How do you grip a helical surface that offers little more than methyl groups, with charged side chains in between? That is the problem at this site on a helicase associated domain protein from Streptomyces. Its alanines and leucine offer shallow nonpolar contact, while the neighbouring acids and bases are costly to bury without a partner. The binder is a nanobody (VHH).

Target sequence: QAPPQPAGRAARQKRQLDHGLAAVEAFRAREGHLDIRQRDTVTLDGEEFKVGQWLNNLRKRWDTLPEDHLQAVTAAGLTPLAQPAHPTSP

Starting nanobody: DVQLQESGGGSVQAGGSLTLSCTASGLTGDILRMGWYRQAPGKERELIATILSGGETVYKDSVQGRFIITRDNTGDNTKSTVTLQMNRLKPEDTAVYYCNTALISTSQETWGQGTRVTVSS

Predicted structure:
Amino acid sequence: QAPPQPAGRAARQKRQLDHGLAAVEAFRAREGHLDIRQRDTVTLDGEEFKVGQWLNNLRKRWDTLPEDHLQAVTAAGLTPLAQPAHPTSP
Amino acid sequence: DVQLQESGGGSVQAGGSLTLSCTASGLTGDILRMGWYRQAPGKERELIATILSGGETVYKDSVQGRFIITRDNTGDNTKSTVTLQMNRLKPEDTAVYYCNTALISTSQETWGQGTRVTVSS
């Protein structure tokens, strides 16, 4: 059986979560709200980040998030279910 | 309980610079984010700049490249200080600037009392 994962893997996974949360904060700064749609993107440090796809993927695994990840995403204002966007948006 | 102490506001001419400071004390857990919002008269409060626990920074597009947020962690784990260097200020930057912090372990944000910044043409 493989040995337990080292503490560095957990830290890398948390940094990856924090990078996505930075993209969420960038969206909030640009738009003034957190109604992030699947195709939405933001610029983070001069590069495009597909924040909509990131959030969609986060929601698919929401029920299995580690407790510290769950606390962080909840504190950032994210929810396990998308709220319906207004249908008339272009 | 988290307490925020703000400083640094004032009046400057367009093109000038100001530095805002915010110290959070009474920290009992990891900070999710710390930064500034601003509110101009008759407008809603808007996010200007924030720094996340991992050191990543986020800016409103209109201040990107002019404002610089940094965090200075002194040797006291119960305190954290962020500064906002505001360069090439414009009259539209006139607002009350509020320090804001959120801990990962809570659902509530903590807000400062506000620091007025006035930029005259």
């Amino acid at each position: 059986q493989a040995p337990p994962q080292p503490a560095g893997r957990a830290a890398r996974q948390k940094r990856q979560l924090d990078h996505g949360l930075a993209a969420v904060e960038a969206f909030r700064a640009r738009e003034g709200h957190l109604d992030i749609r699947q195709r939405d993107t933001v610029t983070l440090d001069g590069e495009e980040f597909k924040v909509g796809q990131w959030l969609n993927n986060l929601r698919k695994r929401w029920d299995t998030l580690p407790e510290d990840h769950l606390q962080a995403v909840t504190a950032a204002g994210l929810t396990p279910l998308a709220q319906p966007a207004h249908p008339t948006s272009p | 309980d988290v307490q925020l102490q703000e400083s640094g506001g004032g009046s400057v001419q367009a093109g000038g610079s100001l530095t805002l400071s915010c110290t959070a004390s009474g920290l009992t857990g990891d900070i999710l984010r710390m930064g500034w919002y601003r509110q101009a008269p008759g407008k809603e409060r808007e996010l200007i700049a924030t720094i996340l626990s991992g050191g990543e920074t986020v800016y409103k597009d209109s201040v990107q490249g002019r404002f610089i947020i940094t965090r200075d962690n002194t040797g006291d784990n119960t305190k954290s200080t962020v500064t906002l260097q505001m360069n090439r200020l414009k009259p539209e930057d006139t607002a009350v600037y509020y320090c804001n912090t959120a801990l990962i372990s809570t659902s509530q944000e903590t807000w400062g009392q506000g620091t007025r910044v006035t930029v005259s043409s």

All structures here are predicted, and every verdict on binding is computed from them rather than measured. Numbering runs sequentially along each chain, not by an antibody scheme. Replacements are always in the binder, and each trial is compared with the parent sequence, meaning the best design so far.

At the start, the binder's CDR1 puts Leu32 against target Ala75 and Ala76, while its Arg33 forms a salt bridge with target Glu25, close to the like charge of Arg28. In CDR2, Leu52 covers target Leu21 and Ala22, Glu56 hydrogen-bonds to His19 and touches Ala22, and Val58 lies across Ala22, Glu25 and Ala26. Framework Leu47 meets target Ala29, and Ile104 of CDR3 meets target Gln71 and Ala72.

If R33P, L52F and Y59F are introduced together, the predicted verdict is impaired binding. The variant has no reliable placement on the target. Proline cannot make the salt bridge to target Glu25, and phenylalanine may be too bulky over Leu21 and Ala22, while binder Tyr59 has no consistent contact to lose. The blame cannot be divided among the three.

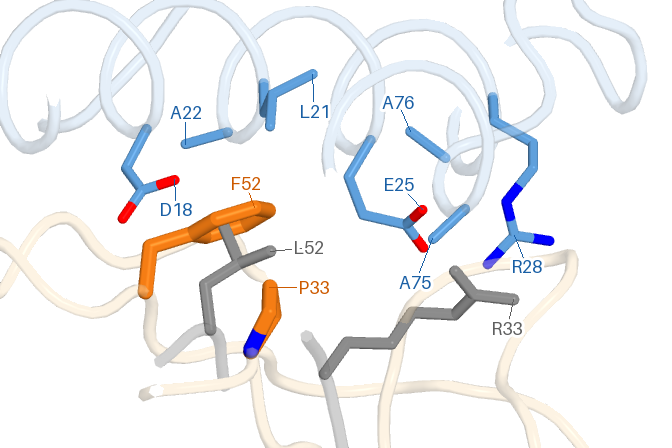
L52F and R33P near target Leu21, Ala22, Glu25 and Arg28, with old side chains in gray, new ones in orange and target residues in blue. Each close-up shows one of several predicted models, with close polar atoms joined by dashes; some don't hold up in repeat predictions, and the text doesn't count them.

The verdict on R33Q alone is reduced predicted binding. Again the binding position is uncertain. Glutamine is polar but shorter and neutral, so in this parent the arginine's pairing with target Glu25 probably outweighs any repulsion from Arg28.

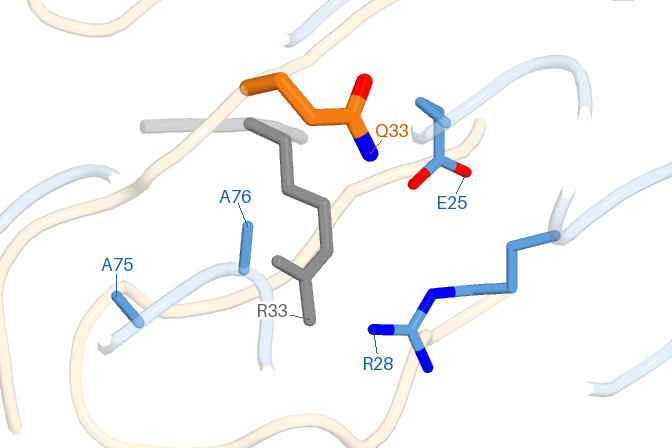
R33Q with target Glu25, Arg28, Ala75 and Ala76.

With Y59V, predicted binding holds about level. This CDR2 tyrosine has no consistent target contact, which may explain the tolerance, although the variant cannot be placed with confidence. The parent sequence stays.

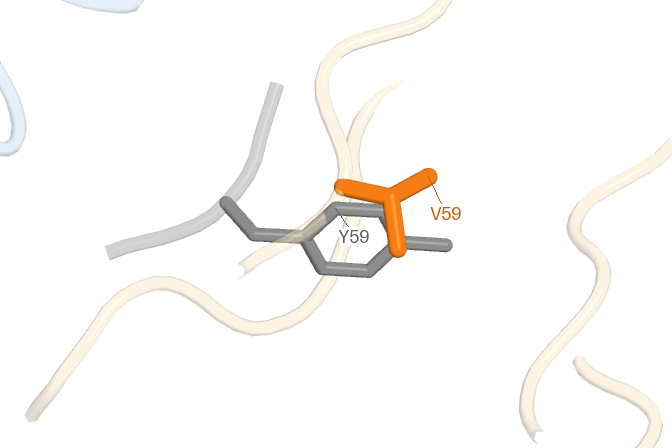
Y59V, with no target residue near enough to draw.

S105T leaves the modelled hold on the target about as it is. The CDR3 serine makes no regular contact, and threonine, one methyl larger, only grazes target Gln71. The replacement is not kept.

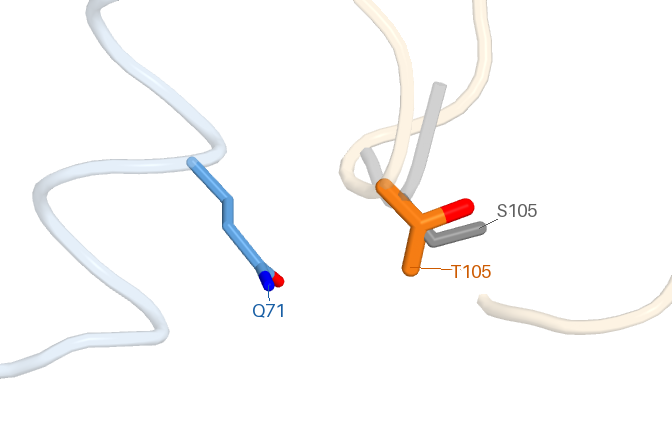
S105T beside target Gln71.

If L32R, E56D and Y59F are combined, binding is expected to stay about the same. Arginine brings charge to a position facing target Ala75 and Ala76, and aspartate shortens the reach toward His19. No dependable binding geometry emerges, so the tie is weak evidence that either is welcome, and the set is dropped.

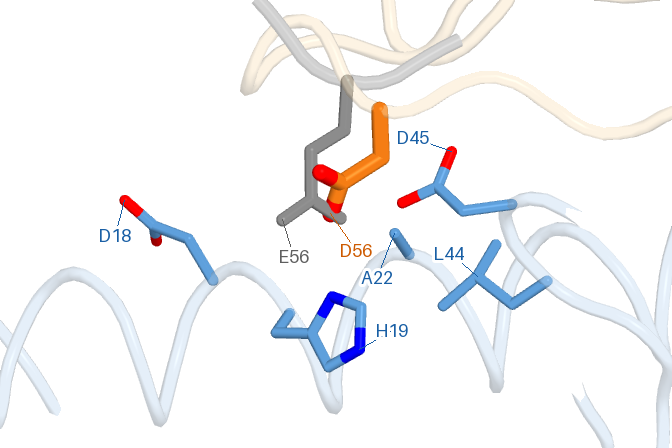
E56D with target Asp18, His19, Ala22, Leu44 and Asp45.

The computed verdict on L52Y, S53D and V58E is weaker binding. The complex is too uncertain to read new contacts from, but all three are suspects. Tyrosine adds bulk over target Leu21 and Ala22, aspartate puts an acid near Asp18, and glutamate puts another where valine rests against Glu25.

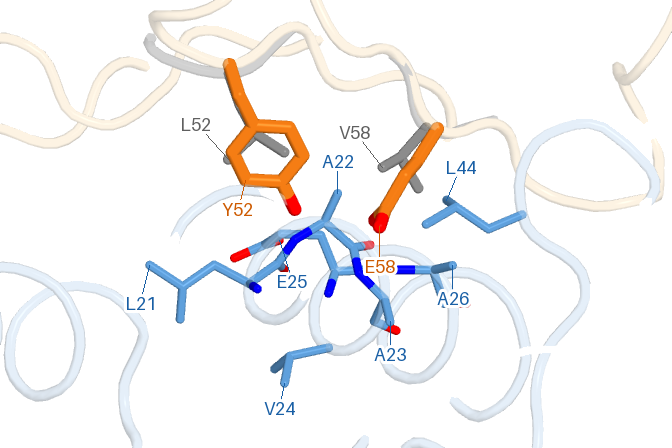
L52Y and V58E laid onto the earlier design's pose, with target Leu21, Ala22, Glu25 and Ala26.

For A102V, predicted binding improves by a wide margin. The CDR3 alanine has no lasting contact, whereas valine reaches target Ala75. Elsewhere, binder Leu32 gains target Ala72, Leu47 gains Arg28, and framework Lys60 hydrogen-bonds to the backbone of target Ala29. Two extra methyl groups plausibly fill a gap and seat the whole binding face better. This becomes the parent sequence.

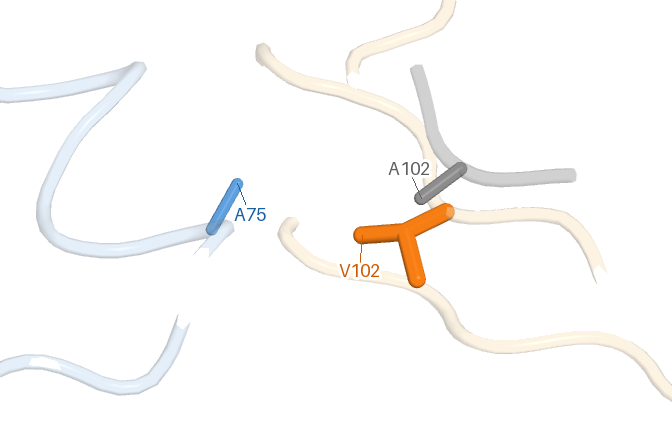
A102V against target Ala75.

T57I, I104L and S107A together leave the predicted hold looser. Binder position 57 stays off the target, Leu104 touches target Gln71 and Ala72 where this parent's isoleucine touches only Gln71, and Ala107 keeps the serine's contact with Ala75. However, Val102 loses target Ala75, Leu47 loses Arg28, and the Lys60 hydrogen bond goes. That suggests a shift in seating, with no single culprit identified.

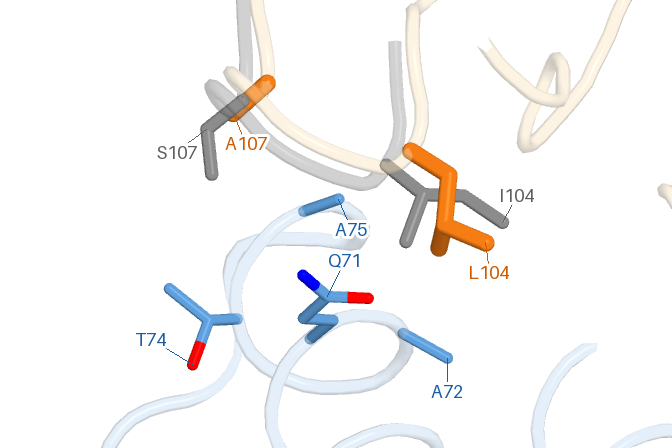
I104L and S107A with target Gln71, Ala72, Thr74 and Ala75.

If I104L is introduced alone, the prediction is again impairment. Leucine adds target Ala72 to the Gln71 contact, and no losses appear elsewhere, so the contacts do not explain the result. Touching more residues need not mean fitting better.

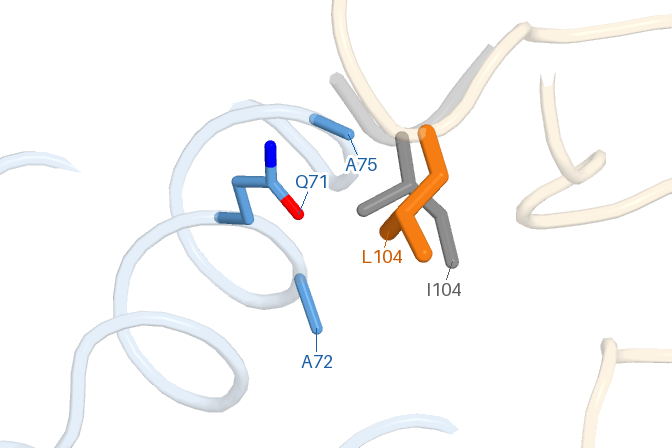
I104L with target Gln71, Ala72 and Ala75.

The verdict on Q108E is essentially unchanged predicted binding. Neither side chain engages the target from this CDR3 position, so the new charge probably faces solvent. Binder Leu47 loses target Arg28 at no evident cost, and the parent sequence is retained.

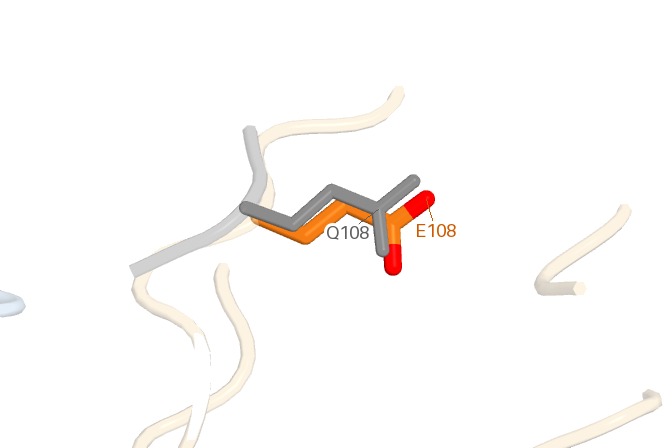
Q108E, with no target residue close enough to show.

In the case of G54T, modelled binding worsens sharply. The CDR2 glycine only brushes target Asp18, but threonine presses against it, while binder Leu52 loses target Leu21 and Leu47 loses Arg28. The side chain may push the loop away, or the turn may need a backbone shape that glycine adopts most easily.

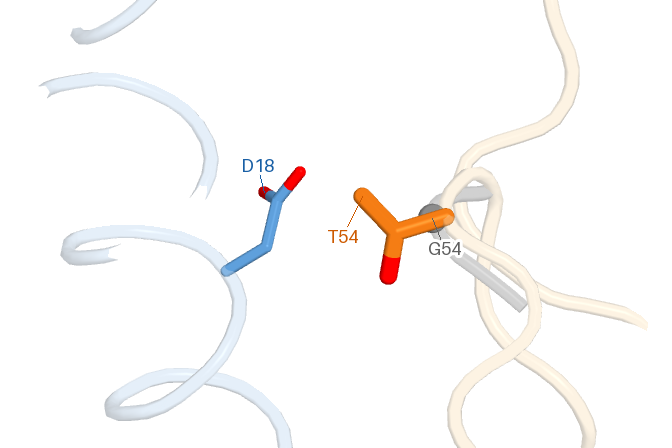
G54T next to target Asp18.

R33Y, L52Y and S107N leave the computed hold far looser. No trustworthy arrangement of the complex remains. The set removes the charge paired with target Glu25, puts a ring where leucine fits against Leu21, Ala22 and Glu25, and enlarges the polar group beside Ala75. Any of these could contribute.

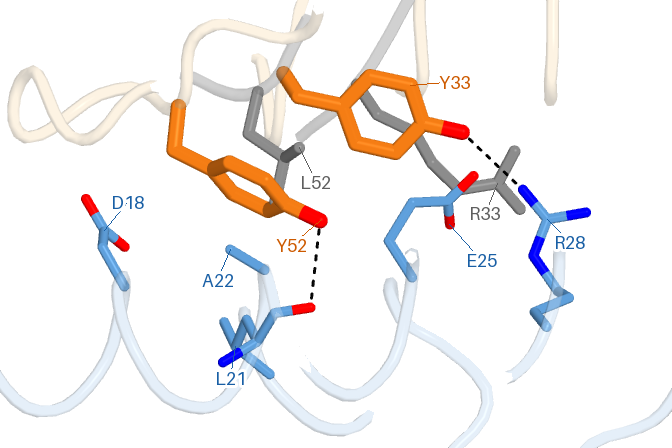
L52Y and R33Y with target Asp18, Leu21, Ala22, Glu25 and Arg28.

If L32Y, E56N and I104L are introduced together, the predicted verdict is improvement. Tyr32 keeps the leucine's contacts with target Ala72, Ala75 and Ala76 and extends to Leu21, spanning both helical stretches. Asn56 stays on target Ala22, trades the His19 hydrogen bond for one to the backbone of Asp18, and removes a negative charge near Asp45. Leu104 again touches target Gln71 and Ala72.

Elsewhere, binder Tyr37 gains a hydrogen bond to target Arg28, while Arg33 loses its packing on Glu25, Leu47 on Arg28 and Ser107 on Ala75. Since I104L alone is unfavourable, the gain probably comes from one or both of the others, or from the combination. All three enter the parent sequence.

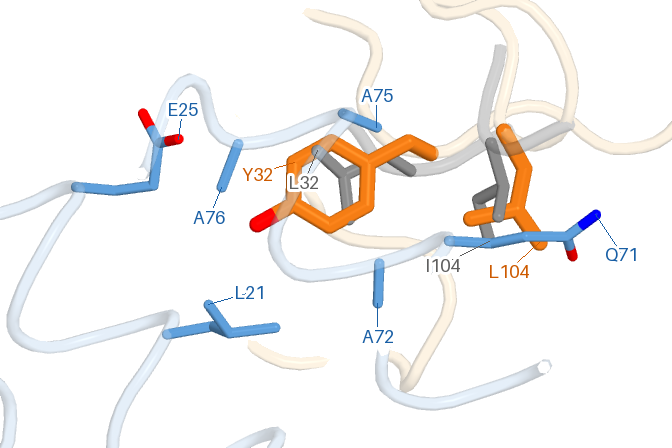
L32Y and I104L with target Leu21, Gln71, Ala72, Ala75 and Ala76.

The verdict on T57I, this time alone, is improved predicted binding. Neither threonine nor isoleucine contacts the target consistently. The model even loses binder Arg33's salt bridge to target Glu25, Tyr37's hydrogen bond to Arg28 and Leu52's contact with Leu21. The contacts do not account for the gain, though an effect on the shape of CDR2 is conceivable. Ile57 is carried forward.

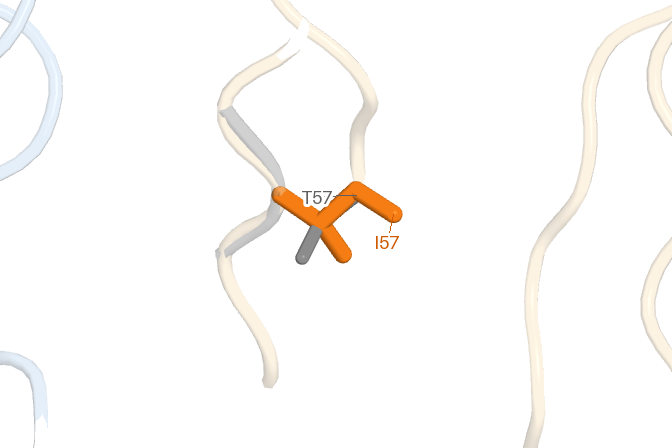
T57I, with no target residue within drawing range.

With L52W, predicted binding worsens greatly. The leucine sits against target Ala22 and Glu25, and with tryptophan the binder finds no convincing position. This isolates binder position 52 and agrees with the earlier sets containing phenylalanine or tyrosine there: the space is probably too tight for a ring.

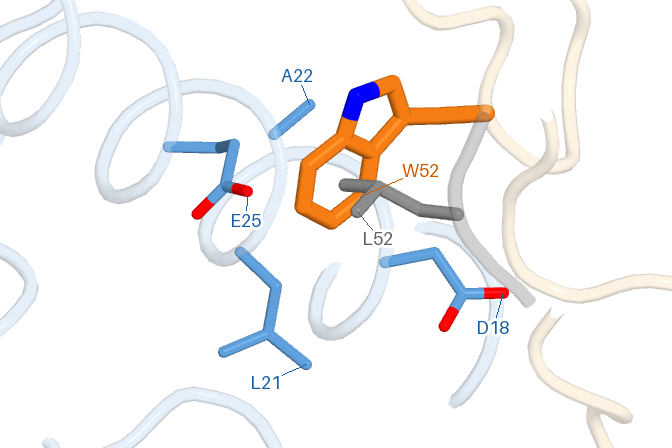
L52W with target Asp18, Leu21, Ala22 and Glu25.

S53L leaves the expected hold much as it is. Serine and leucine both merely skim target Asp18, so the added nonpolar surface seems to find nothing to cover. It is not kept.

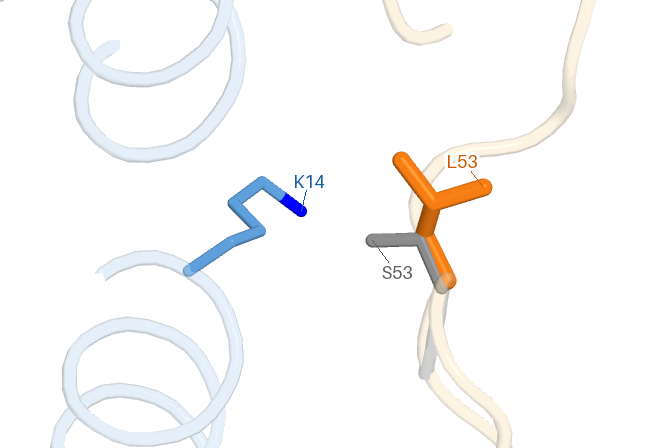
S53L with target Lys14.

The best design overall carries L32Y, E56N, T57I, A102V and I104L. Its modelled interface is confident, and its predicted binding is far better than that of the start.

Final sequence: DVQLQESGGGSVQAGGSLTLSCTASGLTGDIYRMGWYRQAPGKERELIATILSGGNIVYKDSVQGRFIITRDNTGDNTKSTVTLQMNRLKPEDTAVYYCNTVLLSTSQETWGQGTRVTVSS

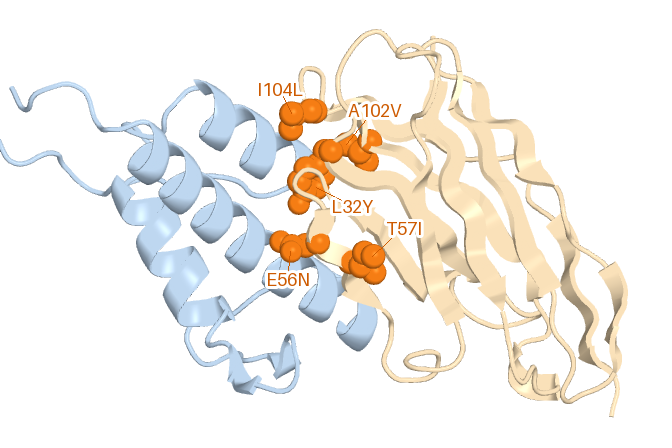
The final complex, with the target in pale blue, the binder in pale orange and the side chains that differ from the start as orange spheres.

For this target, the predictions favor close nonpolar coverage of the alanines, with the size of each side chain matched to its space. Binder Val102 on target Ala75 is the clearest single gain. Tyr32 spans target Leu21, Ala72, Ala75 and Ala76, and Leu104 covers Gln71 and Ala72, though both are supported only as part of a set, and isoleucine does better at 104 in the one direct comparison. Along the other stretch, compact aliphatic side chains fit: binder Leu52 and Val58 over target Ala22 and Glu25, and Leu47 on Ala29.

At the edges, binder Asn56 and Lys60 supply hydrogen bonds to the target backbone at Asp18 and Ala29. Arg33 is worth keeping, since every variant replacing it is predicted to bind worse, even though its salt bridge is absent from the final model. Ile57 is favored without a direct contact. The predictions argue against aromatic rings at binder position 52, against replacing Gly54 with threonine and, more tentatively, against acids facing target Asp18 or Glu25.